# Nanobody replacements against a Nonomuraea DUF6197 protein

The target was a DUF6197 family protein from Nonomuraea, possibly a single domain of it. Its site combined a helical surface, bearing both hydrophobic and acidic side chains, with neighbouring loops. The binder was a 117-residue nanobody (VHH), numbered sequentially along the chain rather than by an antibody scheme.

Target sequence: MTTLDHHTIRKDAADTLRRLGWHQGNYIAKGPARTRSYRSVCMVEALGRAAGLPPAALGRSKCPAENMIVQWNAAQDLMIEIAAALGYDPGRGLNPRGFLTNWNDTKGRTFGEVLGALEGGGSA

Starting nanobody: QVQLVESGGGLVQPGGSLRLSCAASRSILGSLNVGWYRQAPGKERESVASHLGTIYTYYADSVKGRFTISRDNAKNTVYLQMNSLKPEDTAVYYCTTDDDSGYGLSWGQGTQVTVSS

The predicted pose of the binder on its target:
Amino acid sequence: MTTLDHHTIRKDAADTLRRLGWHQGNYIAKGPARTRSYRSVCMVEALGRAAGLPPAALGRSKCPAENMIVQWNAAQDLMIEIAAALGYDPGRGLNPRGFLTNWNDTKGRTFGEVLGALEGGGSA
Amino acid sequence: QVQLVESGGGLVQPGGSLRLSCAASRSILGSLNVGWYRQAPGKERESVASHLGTIYTYYADSVKGRFTISRDNAKNTVYLQMNSLKPEDTAVYYCTTDDDSGYGLSWGQGTQVTVSS
């Protein structure tokens, strides 16, 4: 079983945000269904897209299909890697997804900070 | 809503072992955080061990090398193997997993572990 390259996915997620725009409050900015793939997204949605998952997949508690388990596992592990680098603590009653969405949505969060968190480069 | 039922607690002498089990009412295979907490009398709950995603395992410093979290996917069951038990491990042990909101944890009712010396 081939594992996906985390470094490539993280770069692709940051690039997804640069293309579509970064959003706070929802995985995908509200809008017409036919433009869903073009609207701005939060960091978690960008990561899911970059891992090869369908829109909004990382808002679910289960992998969307058996044939996507490789993509699902990579996205799950990357959320944990990124959350850990940002100070995620399992003892606080959140899962890593909840931690990341709260971090993304924090008032005053900047686009540069989010790009830095996704790429793992240490720059905002 | 997931229901979690812990079992396997009991009274054991220092240096002994126990294996805790947690049966889940639905699949927990895709969960970001599956783990165990404990609460001793007069203390705050603390994280003991967690599976995070597919490759990360987290242990509290106080239990590293003595406790092992594992799972049996066919049985939808999570285990905590506790070896070299100490009186300080006396607590109610709770199984946890992601809640449906994606922000927090669902909890079992707990199983008592008592290490007498």
């Amino acid at each position: 079983m081939t594992t996906l390259d985390h470094h490539t996915i993280r770069k692709d997620a940051a690039d997804t945000l640069r293309r579509l725009g970064w959003h706070q409050g929802n995985y995908i900015a509200k809008g017409p269904a036919r433009t869903r793939s073009y609207r701005s997204v939060c960091m978690v949605e960008a990561l899911g897209r970059a891992a090869g998952l369908p829109p909004a997949a990382l808002g679910r508690s289960k992998c969307p299909a058996e044939n996507m388990i490789v993509q699902w596992n990579a996205a799950q592990d990357l959320m944990i890697e990124i959350a850990a680098a940002l100070g995620y603590d399992p003892g606080r009653g959140l899962n890593p997804r909840g931690f990341l969405t709260n971090w993304n949505d924090t008032k005053g969060r900047t686009f540069g900070e989010v790009l830095g968190a996704l790429e793992g480069g240490g720059s905002a | 809503q997931v229901q979690l039922v812990e079992s396997g607690g009991g009274l054991v002498q220092p240096g002994g072992s126990l294996r805790l089990s947690c049966a889940a009412s639905r699949s927990i295979l895709g969960s970001l955080n599956v783990g165990w907490y404990r609460q001793a009398p007069g203390k705050e709950r603390e994280s003991v061990a967690s599976h995070l995603g597919t490759i990360y395992t987290y242990y509290a410093d106080s239990v590293k090398g003595r406790f092992t979290i594992s799972r049996d996917n066919a049985k939808n069951t999570v285990y905590l193997q506790m070896n070299s038990l100490k009186p300080e491990d006396t607590a109610v042990y709770y199984c946890t997993t992601d809640d449906d909101s994606g922000y927090g944890l669902s909890w079992g009712q707990g199983t008592q572990v008592t290490v007498s010396s």

All structures and outcomes here came from computational prediction, and none was measured in a laboratory.

At the start, the binder's CDR1 placed Leu32 among target Gln76, Met79, Ile80, Asn95, Pro96 and Arg97. CDR2 covered the target's Asp77, Ile80, Glu81 and Pro90, while CDR3 and the framework met the loop running from Pro90 to Asn95. This design served as the current lead until another displaced it.

## Step 1: Positions 30 and 32

Changing binder glycine 30 to methionine and leucine 32 to isoleucine was predicted to be tolerated, with no gain over the start. Met30 lay against target Cys63, Ile69 and Trp72, and its backbone hydrogen bond went to Trp72 instead of Gln76. Ile32 kept the target's Gln76, Met79, Ile80 and Pro96 but lost Asn95 and Arg97. The pair was not kept.

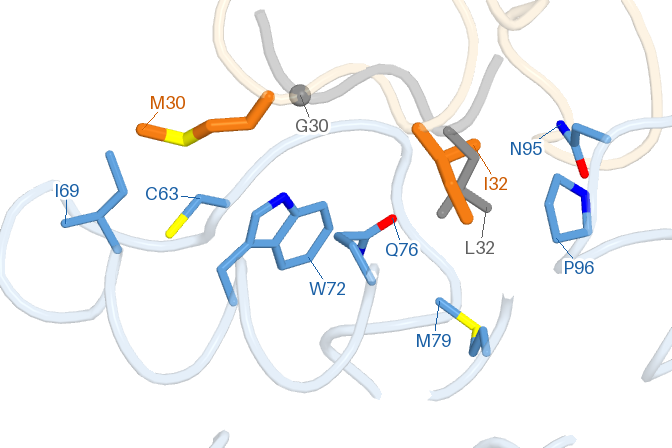
Leucine 32 to isoleucine and glycine 30 to methionine near target Cys63, Trp72, Gln76 and Pro96, with old side chains gray, new ones orange and target residues blue. In every panel, a dashed line is a polar contact in that particular model; only those that persist from model to model count as bonds in the text.

## Step 2: Position 32

Alone, leucine 32 to isoleucine scored above the start and became the current lead. Ile32 touched target Gln76, Ile80 and Pro96, a smaller patch than leucine had covered, and binder Gly30 lost its bond to Gln76. The contacts did not explain the gain, though isoleucine's branch near the backbone may have fitted better. By comparison, Met30 appeared to have cancelled this benefit in step 1.

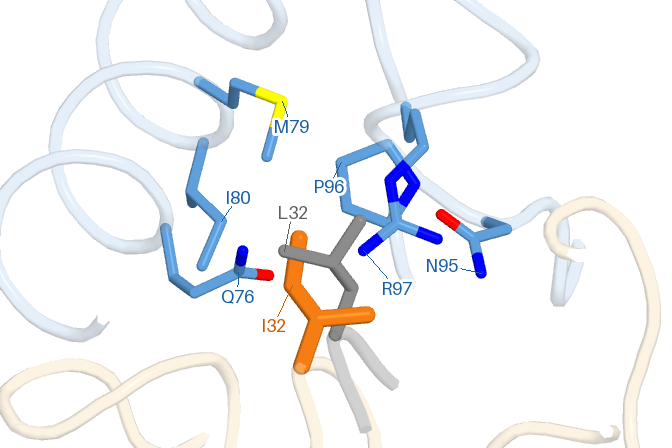
Leucine 32 to isoleucine beside target Gln76, Met79, Ile80 and Pro96.

## Step 3: Position 32

Isoleucine 32 to threonine scored level with the current lead and was not adopted. The smaller, polar side chain made no lasting contact with the target. Next door, binder Ser31 gained hydrogen bonds to target Trp72 and Asn73, which may have offset the lost hydrophobic packing.

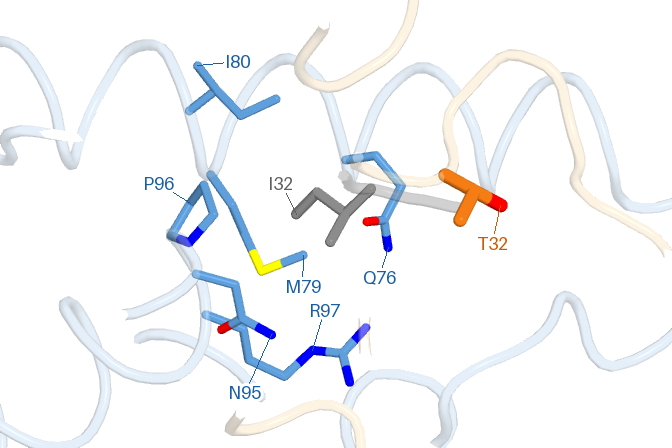
Isoleucine 32 to threonine beside target Gln76, Ile80 and Pro96.

## Step 4: Positions 32 and 99

Isoleucine 32 to valine, with aspartate 99 to histidine, was expected neither to help nor to hurt. The binder shifted, and Val32 lost steady contact with the target, while the His99 backbone bonded to target Ser61. Binder Leu105 gained target Leu94, but Ile55 and Tyr56 slipped off target Asp77. Gains and losses seemed to balance, and the current lead stayed.

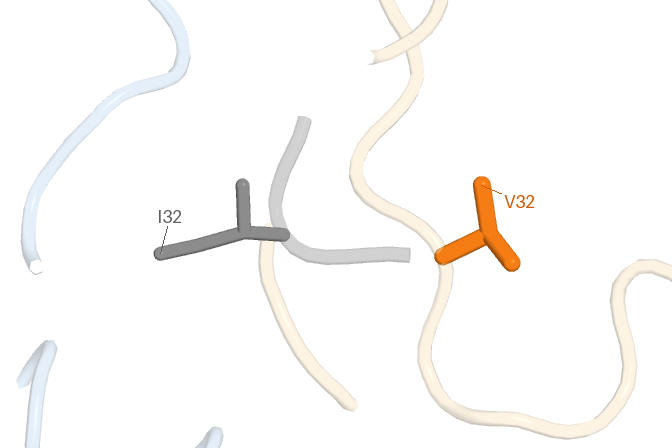
Isoleucine 32 to valine, with the old binder laid onto the new pose and no target residue near enough to draw.

## Step 5: Positions 53 and 104

The replacements glycine 53 to valine and glycine 104 to asparagine were predicted to be severely damaging and were dropped. No reliable binding arrangement emerged. Gly53 had only grazed target Asp77 and Ile80, and Gly104 had grazed Asn95. Glycine permits tight approaches and unusual backbone angles, so either loop might have depended on it.

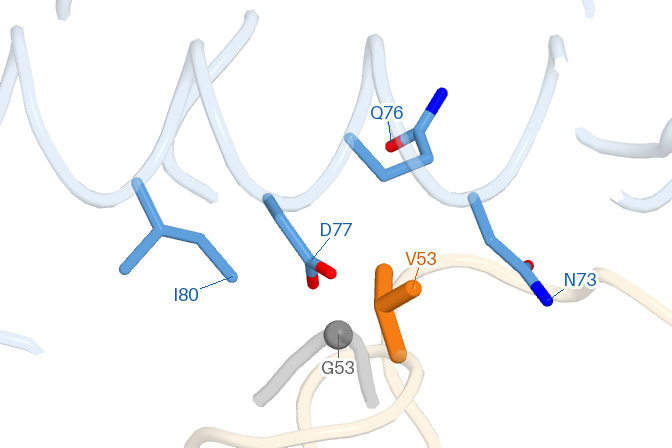
Glycine 53 to valine near target Asn73, Gln76, Asp77 and Ile80.

## Step 6: Positions 53 and 103

Glycine 53 to arginine plus tyrosine 103 to phenylalanine scored far below the current lead, which remained. The binder could not be placed with confidence. Phenylalanine lacked the hydroxyl available for Tyr103's hydrogen bond to target Tyr27, and arginine may have been too bulky beside target Asp77 despite its complementary charge. The two effects could not be separated.

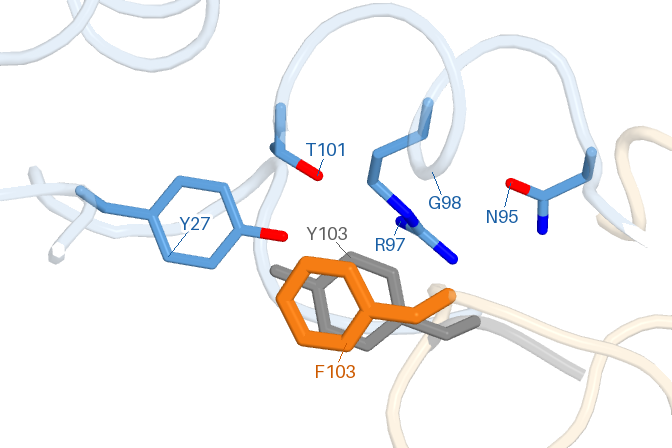
Tyrosine 103 to phenylalanine near target Tyr27, Asn95 and Gly98.

## Step 7: Positions 30 and 54

Together, glycine 30 to histidine and threonine 54 to asparagine were expected to hurt, so neither was kept. His30 added packing on target Cys63, Ile69 and Trp72. Asn54 preserved threonine's hydrogen bonds to target Asp77 and added bonding to Asn73. The richer contacts did not account for the decline.

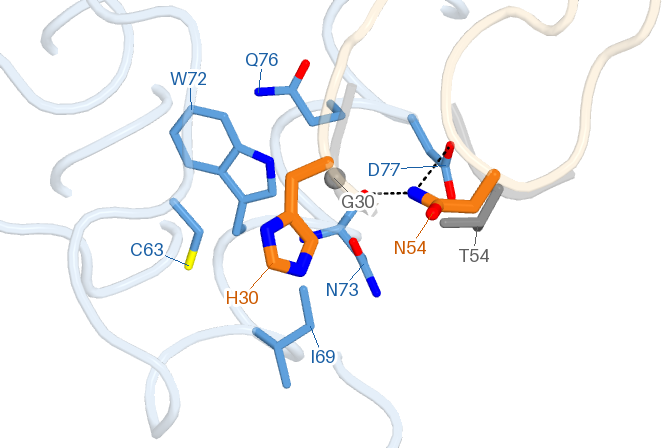
Glycine 30 to histidine and threonine 54 to asparagine near target Ile69, Trp72, Asn73 and Asp77.

## Step 8: Positions 33 and 104

Asparagine 33 to aspartate and glycine 104 to proline were predicted to be very damaging as a pair, and were discarded. The modelled complex became uncertain. Asn33 had sat at the edge of contact with target Tyr88 and Leu94, where a negative charge might have lacked a partner. Alternatively, rigid proline could have distorted CDR3.

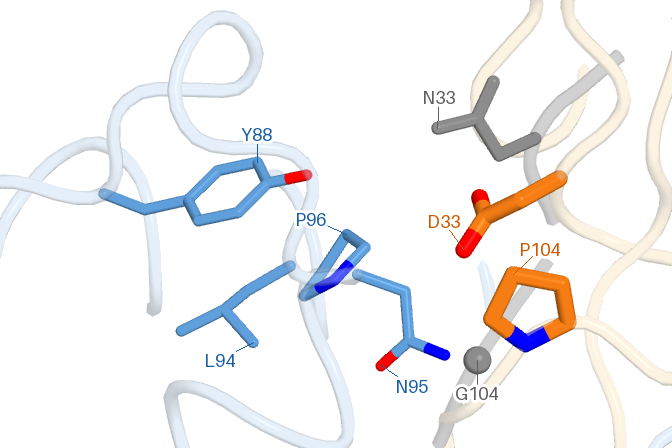
Asparagine 33 to aspartate and glycine 104 to proline near target Tyr88, Leu94 and Asn95.

## Step 9: Positions 30 and 53

With glycine 30 to methionine and glycine 53 to arginine, the design scored far below the current lead and was set aside. It had no dependable placement. Met30 had been accommodated beside target Trp72 in step 1, so suspicion fell mainly on Arg53 crowding the target helix.

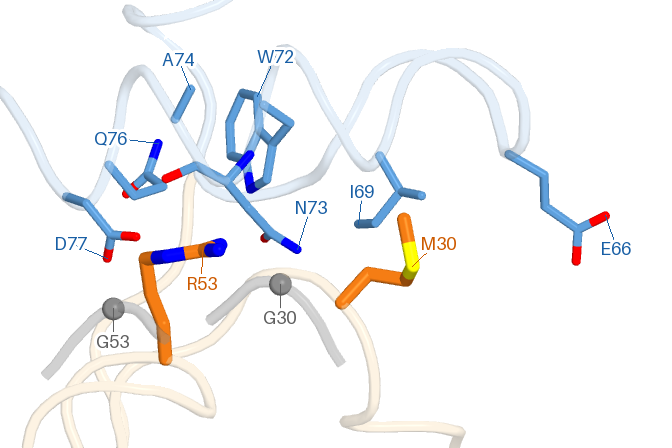
Glycine 53 to arginine and glycine 30 to methionine, laid onto the earlier pose near target Trp72, Asn73, Gln76 and Asp77.

## Step 10: Positions 103 and 105

Tyrosine 103 to aspartate, with leucine 105 to phenylalanine, was expected to help greatly, and this design became the current lead. Position 103 gave up its contacts with target Tyr27 and Gly98. Phe105 rested against target Leu94, whereas leucine had only brushed Gly93.

The binder also moved: its Leu29 met target Cys63, Ala65 and Glu66, while Ile32 left Gln76 and Pro96. An aromatic ring against a target leucine was a plausible source of the gain, but neither replacement was tested alone.

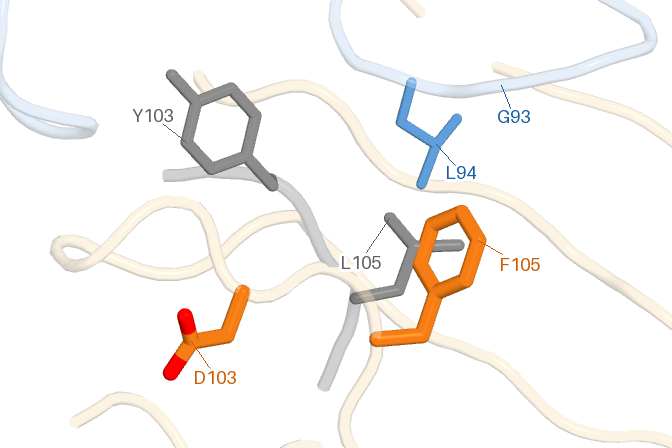
Tyrosine 103 to aspartate and leucine 105 to phenylalanine near target Gly93 and Leu94, with the old binder laid onto the new pose.

## Step 11: Position 33

Asparagine 33 to isoleucine was predicted to be tolerated without benefit and was not retained. In the current lead, Asn33 had bonded to the backbone of target Leu94, which isoleucine's side chain could not do. The binder shifted and lost its Leu29 contacts, but Gly30 regained target Trp72 and Ile32 met Gln76 and Ile80, perhaps in compensation.

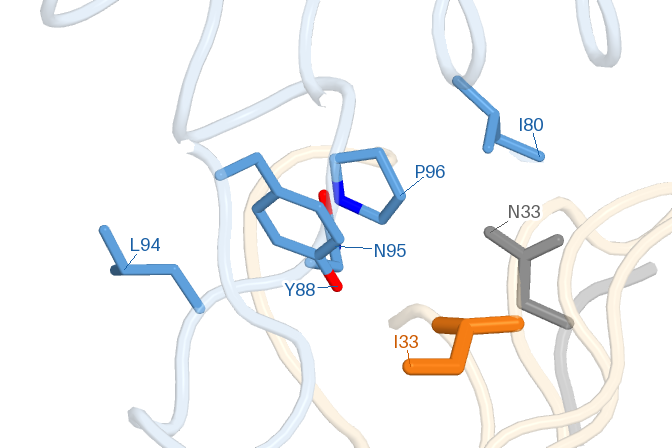
Asparagine 33 to isoleucine near target Tyr88, Leu94 and Asn95.

## Step 12: Positions 52 and 53

Combining leucine 52 to isoleucine with glycine 53 to asparagine was expected to hurt badly, and the current lead stood. No convincing complex was obtained. Leu52 had nestled among target Ile80, Tyr88, Pro90 and Pro96. Different branching may have spoiled that hydrophobic fit, or a side chain at position 53 may again have lacked room.

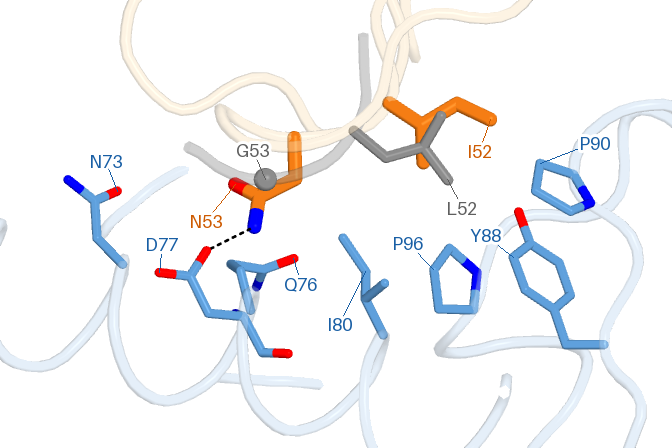
Leucine 52 to isoleucine and glycine 53 to asparagine near target Asp77, Ile80, Tyr88 and Pro90.

## Step 13: Position 35

Glycine 35 to aspartate scored far below the current lead and was dropped. The binder's position was left unresolved. Gly35 had lightly touched target Leu94, so aspartate probably forced bulk and charge against a hydrophobic side chain, though it could also have disturbed the nanobody's fold.

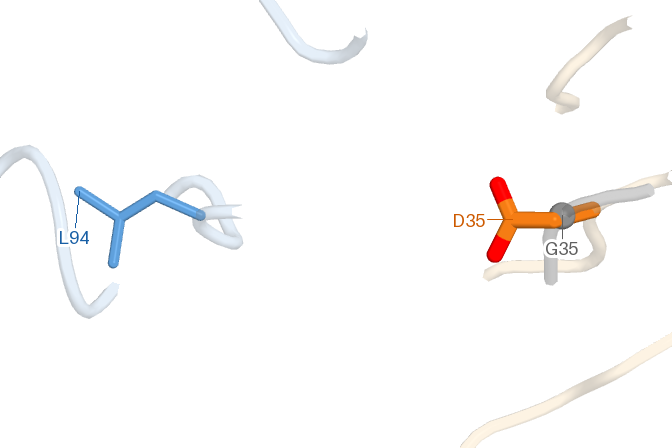
Glycine 35 to aspartate beside target Leu94.

## Step 14: Position 30

Glycine 30 to leucine was predicted to be strongly damaging and was not kept. Leu30 pressed on target Cys63 and Glu66 and formed a backbone hydrogen bond with Cys63. However, binder Leu29 lost Cys63 and Ala65, and Ser31 lost its bond to target Trp72. The added side chain seemed to displace its neighbours' contacts.

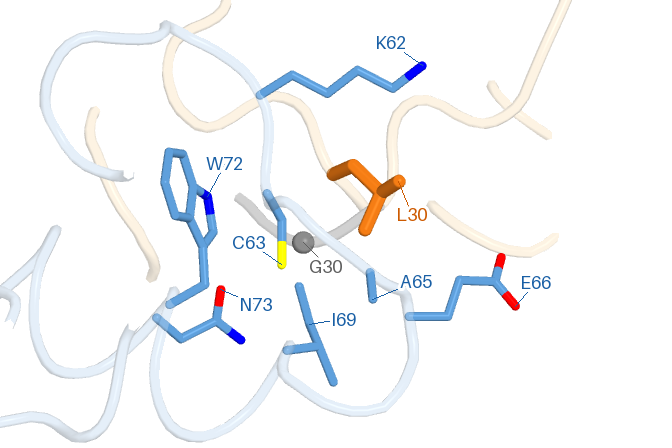
Glycine 30 to leucine near target Cys63, Ala65, Glu66 and Trp72.

## Step 15: Positions 53 and 99

Glycine 53 to arginine, now with aspartate 99 to lysine, scored far below the current lead and was discarded. Again no trustworthy arrangement appeared. Asp99 had only skimmed target Ser61, although reversing its charge could have mattered. Arg53 had now fared equally poorly with three different partners, suggesting little space beside target Gln76, Asp77 and Ile80.

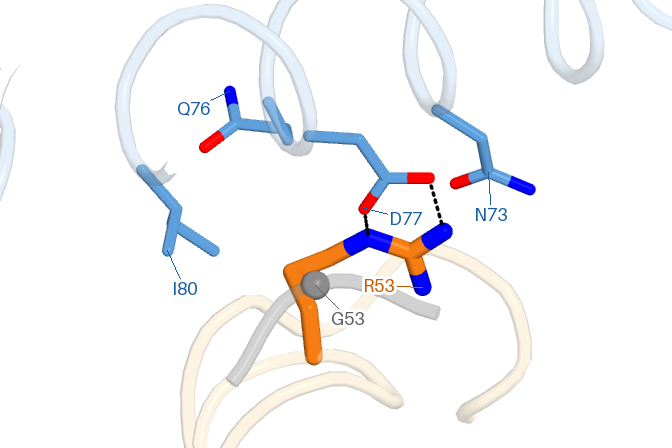
Glycine 53 to arginine near target Gln76, Asp77 and Ile80.

## Step 16: Positions 52 and 98

Leucine 52 to threonine and aspartate 98 to glycine were expected to hurt severely, and neither was carried forward. The complex could not be modelled confidently. Threonine offered less hydrophobic surface to target Ile80, Tyr88, Pro90 and Pro96. Asp98 had made only faint contacts around target Asn95, but glycine there might have loosened CDR3.

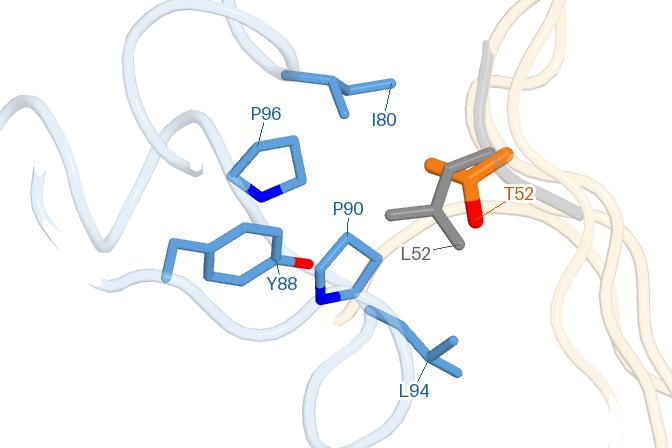
Leucine 52 to threonine among target Ile80, Tyr88, Pro90 and Pro96.

## Step 17: Positions 30 and 99

Glycine 30 to serine with aspartate 99 to serine was predicted to be damaging, leaving the current lead in place. Ser30 touched target Lys62 and Cys63, while position 99 stayed marginal. Binder Leu29 lost its packing, and binder Arg26 came close to target Lys62, where the two positive charges may have repelled each other.

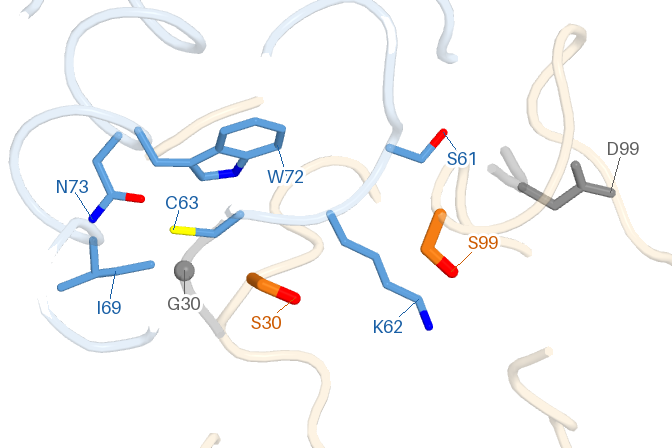
Glycine 30 to serine and aspartate 99 to serine near target Ser61, Lys62 and Cys63.

## Step 18: Positions 33 and 55

Asparagine 33 to lysine, with isoleucine 55 to lysine, was predicted to be advantageous and became the current lead. Asn33 had bonded only to the target's Leu94 backbone, whereas Lys33 also reached Tyr88 and the backbones of Pro90 and Gly93. Lysine's long, amine-tipped side chain appeared well suited to this cluster of oxygen atoms. Lys55 lay against acidic target Asp77, which isoleucine had scarcely reached.

As the binder shifted, Leu29 lost its contacts, but Arg26 bonded to target Ser61, Gly30 to Trp72, and Ile32 returned to Gln76. Neither lysine could be credited separately.

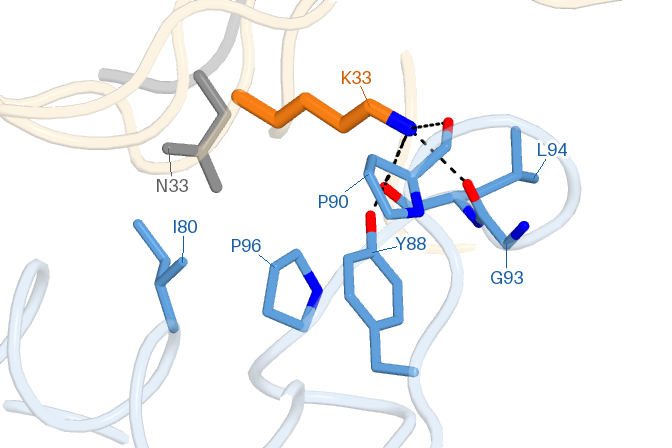
Asparagine 33 to lysine near target Tyr88, Pro90, Gly93 and Leu94.

## The final design and what the target favored

The step 18 design was the best overall. It carried Ile32, Lys33, Lys55, Asp103 and Phe105, scored far above the start, and had a confidently predicted interface.

Final nanobody: QVQLVESGGGLVQPGGSLRLSCAASRSILGSIKVGWYRQAPGKERESVASHLGTKYTYYADSVKGRFTISRDNAKNTVYLQMNSLKPEDTAVYYCTTDDDSGDGFSWGQGTQVTVSS

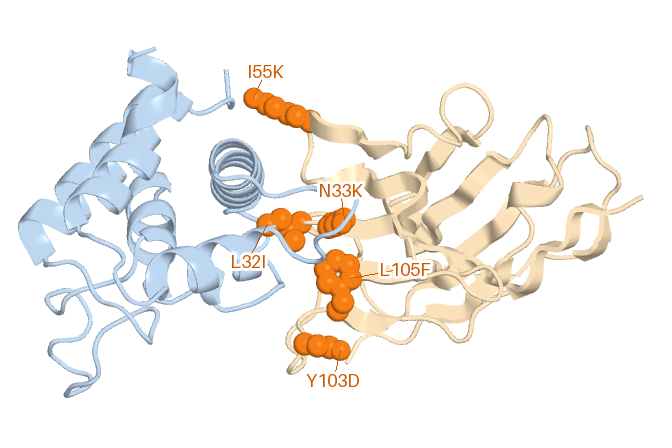
The final complex, with the target pale blue, the binder pale orange and side chains differing from the start as orange spheres.

On the target helix, the predictions favored a hydrophobic centre with polar edges. Binder Ile32 and Leu52 flanked target Ile80, although smaller residues were tolerated at position 32. Binder Thr54 and Tyr56 hydrogen bonded to target Asp77 and Glu81, with positively charged Lys55 alongside Asp77.

At the target loop from Tyr88 to Asn95, they favored a long hydrogen-bond donor at binder position 33 and an aromatic ring at 105, accompanied by aspartate at 103, though each arrived in a pair. Binder Tyr37, Ser47 and Tyr58 also held this loop, while Arg26 and Asp100 bonded to target Ser61.

The predictions argued against aspartate at binder position 35 and against adding a side chain at 30, even one that made new contacts. Every design that altered Leu52, Gly53 or Gly104 also scored far below the lead of its time. Those replacements were never isolated, but the predictions favored leaving all three alone, especially Gly53.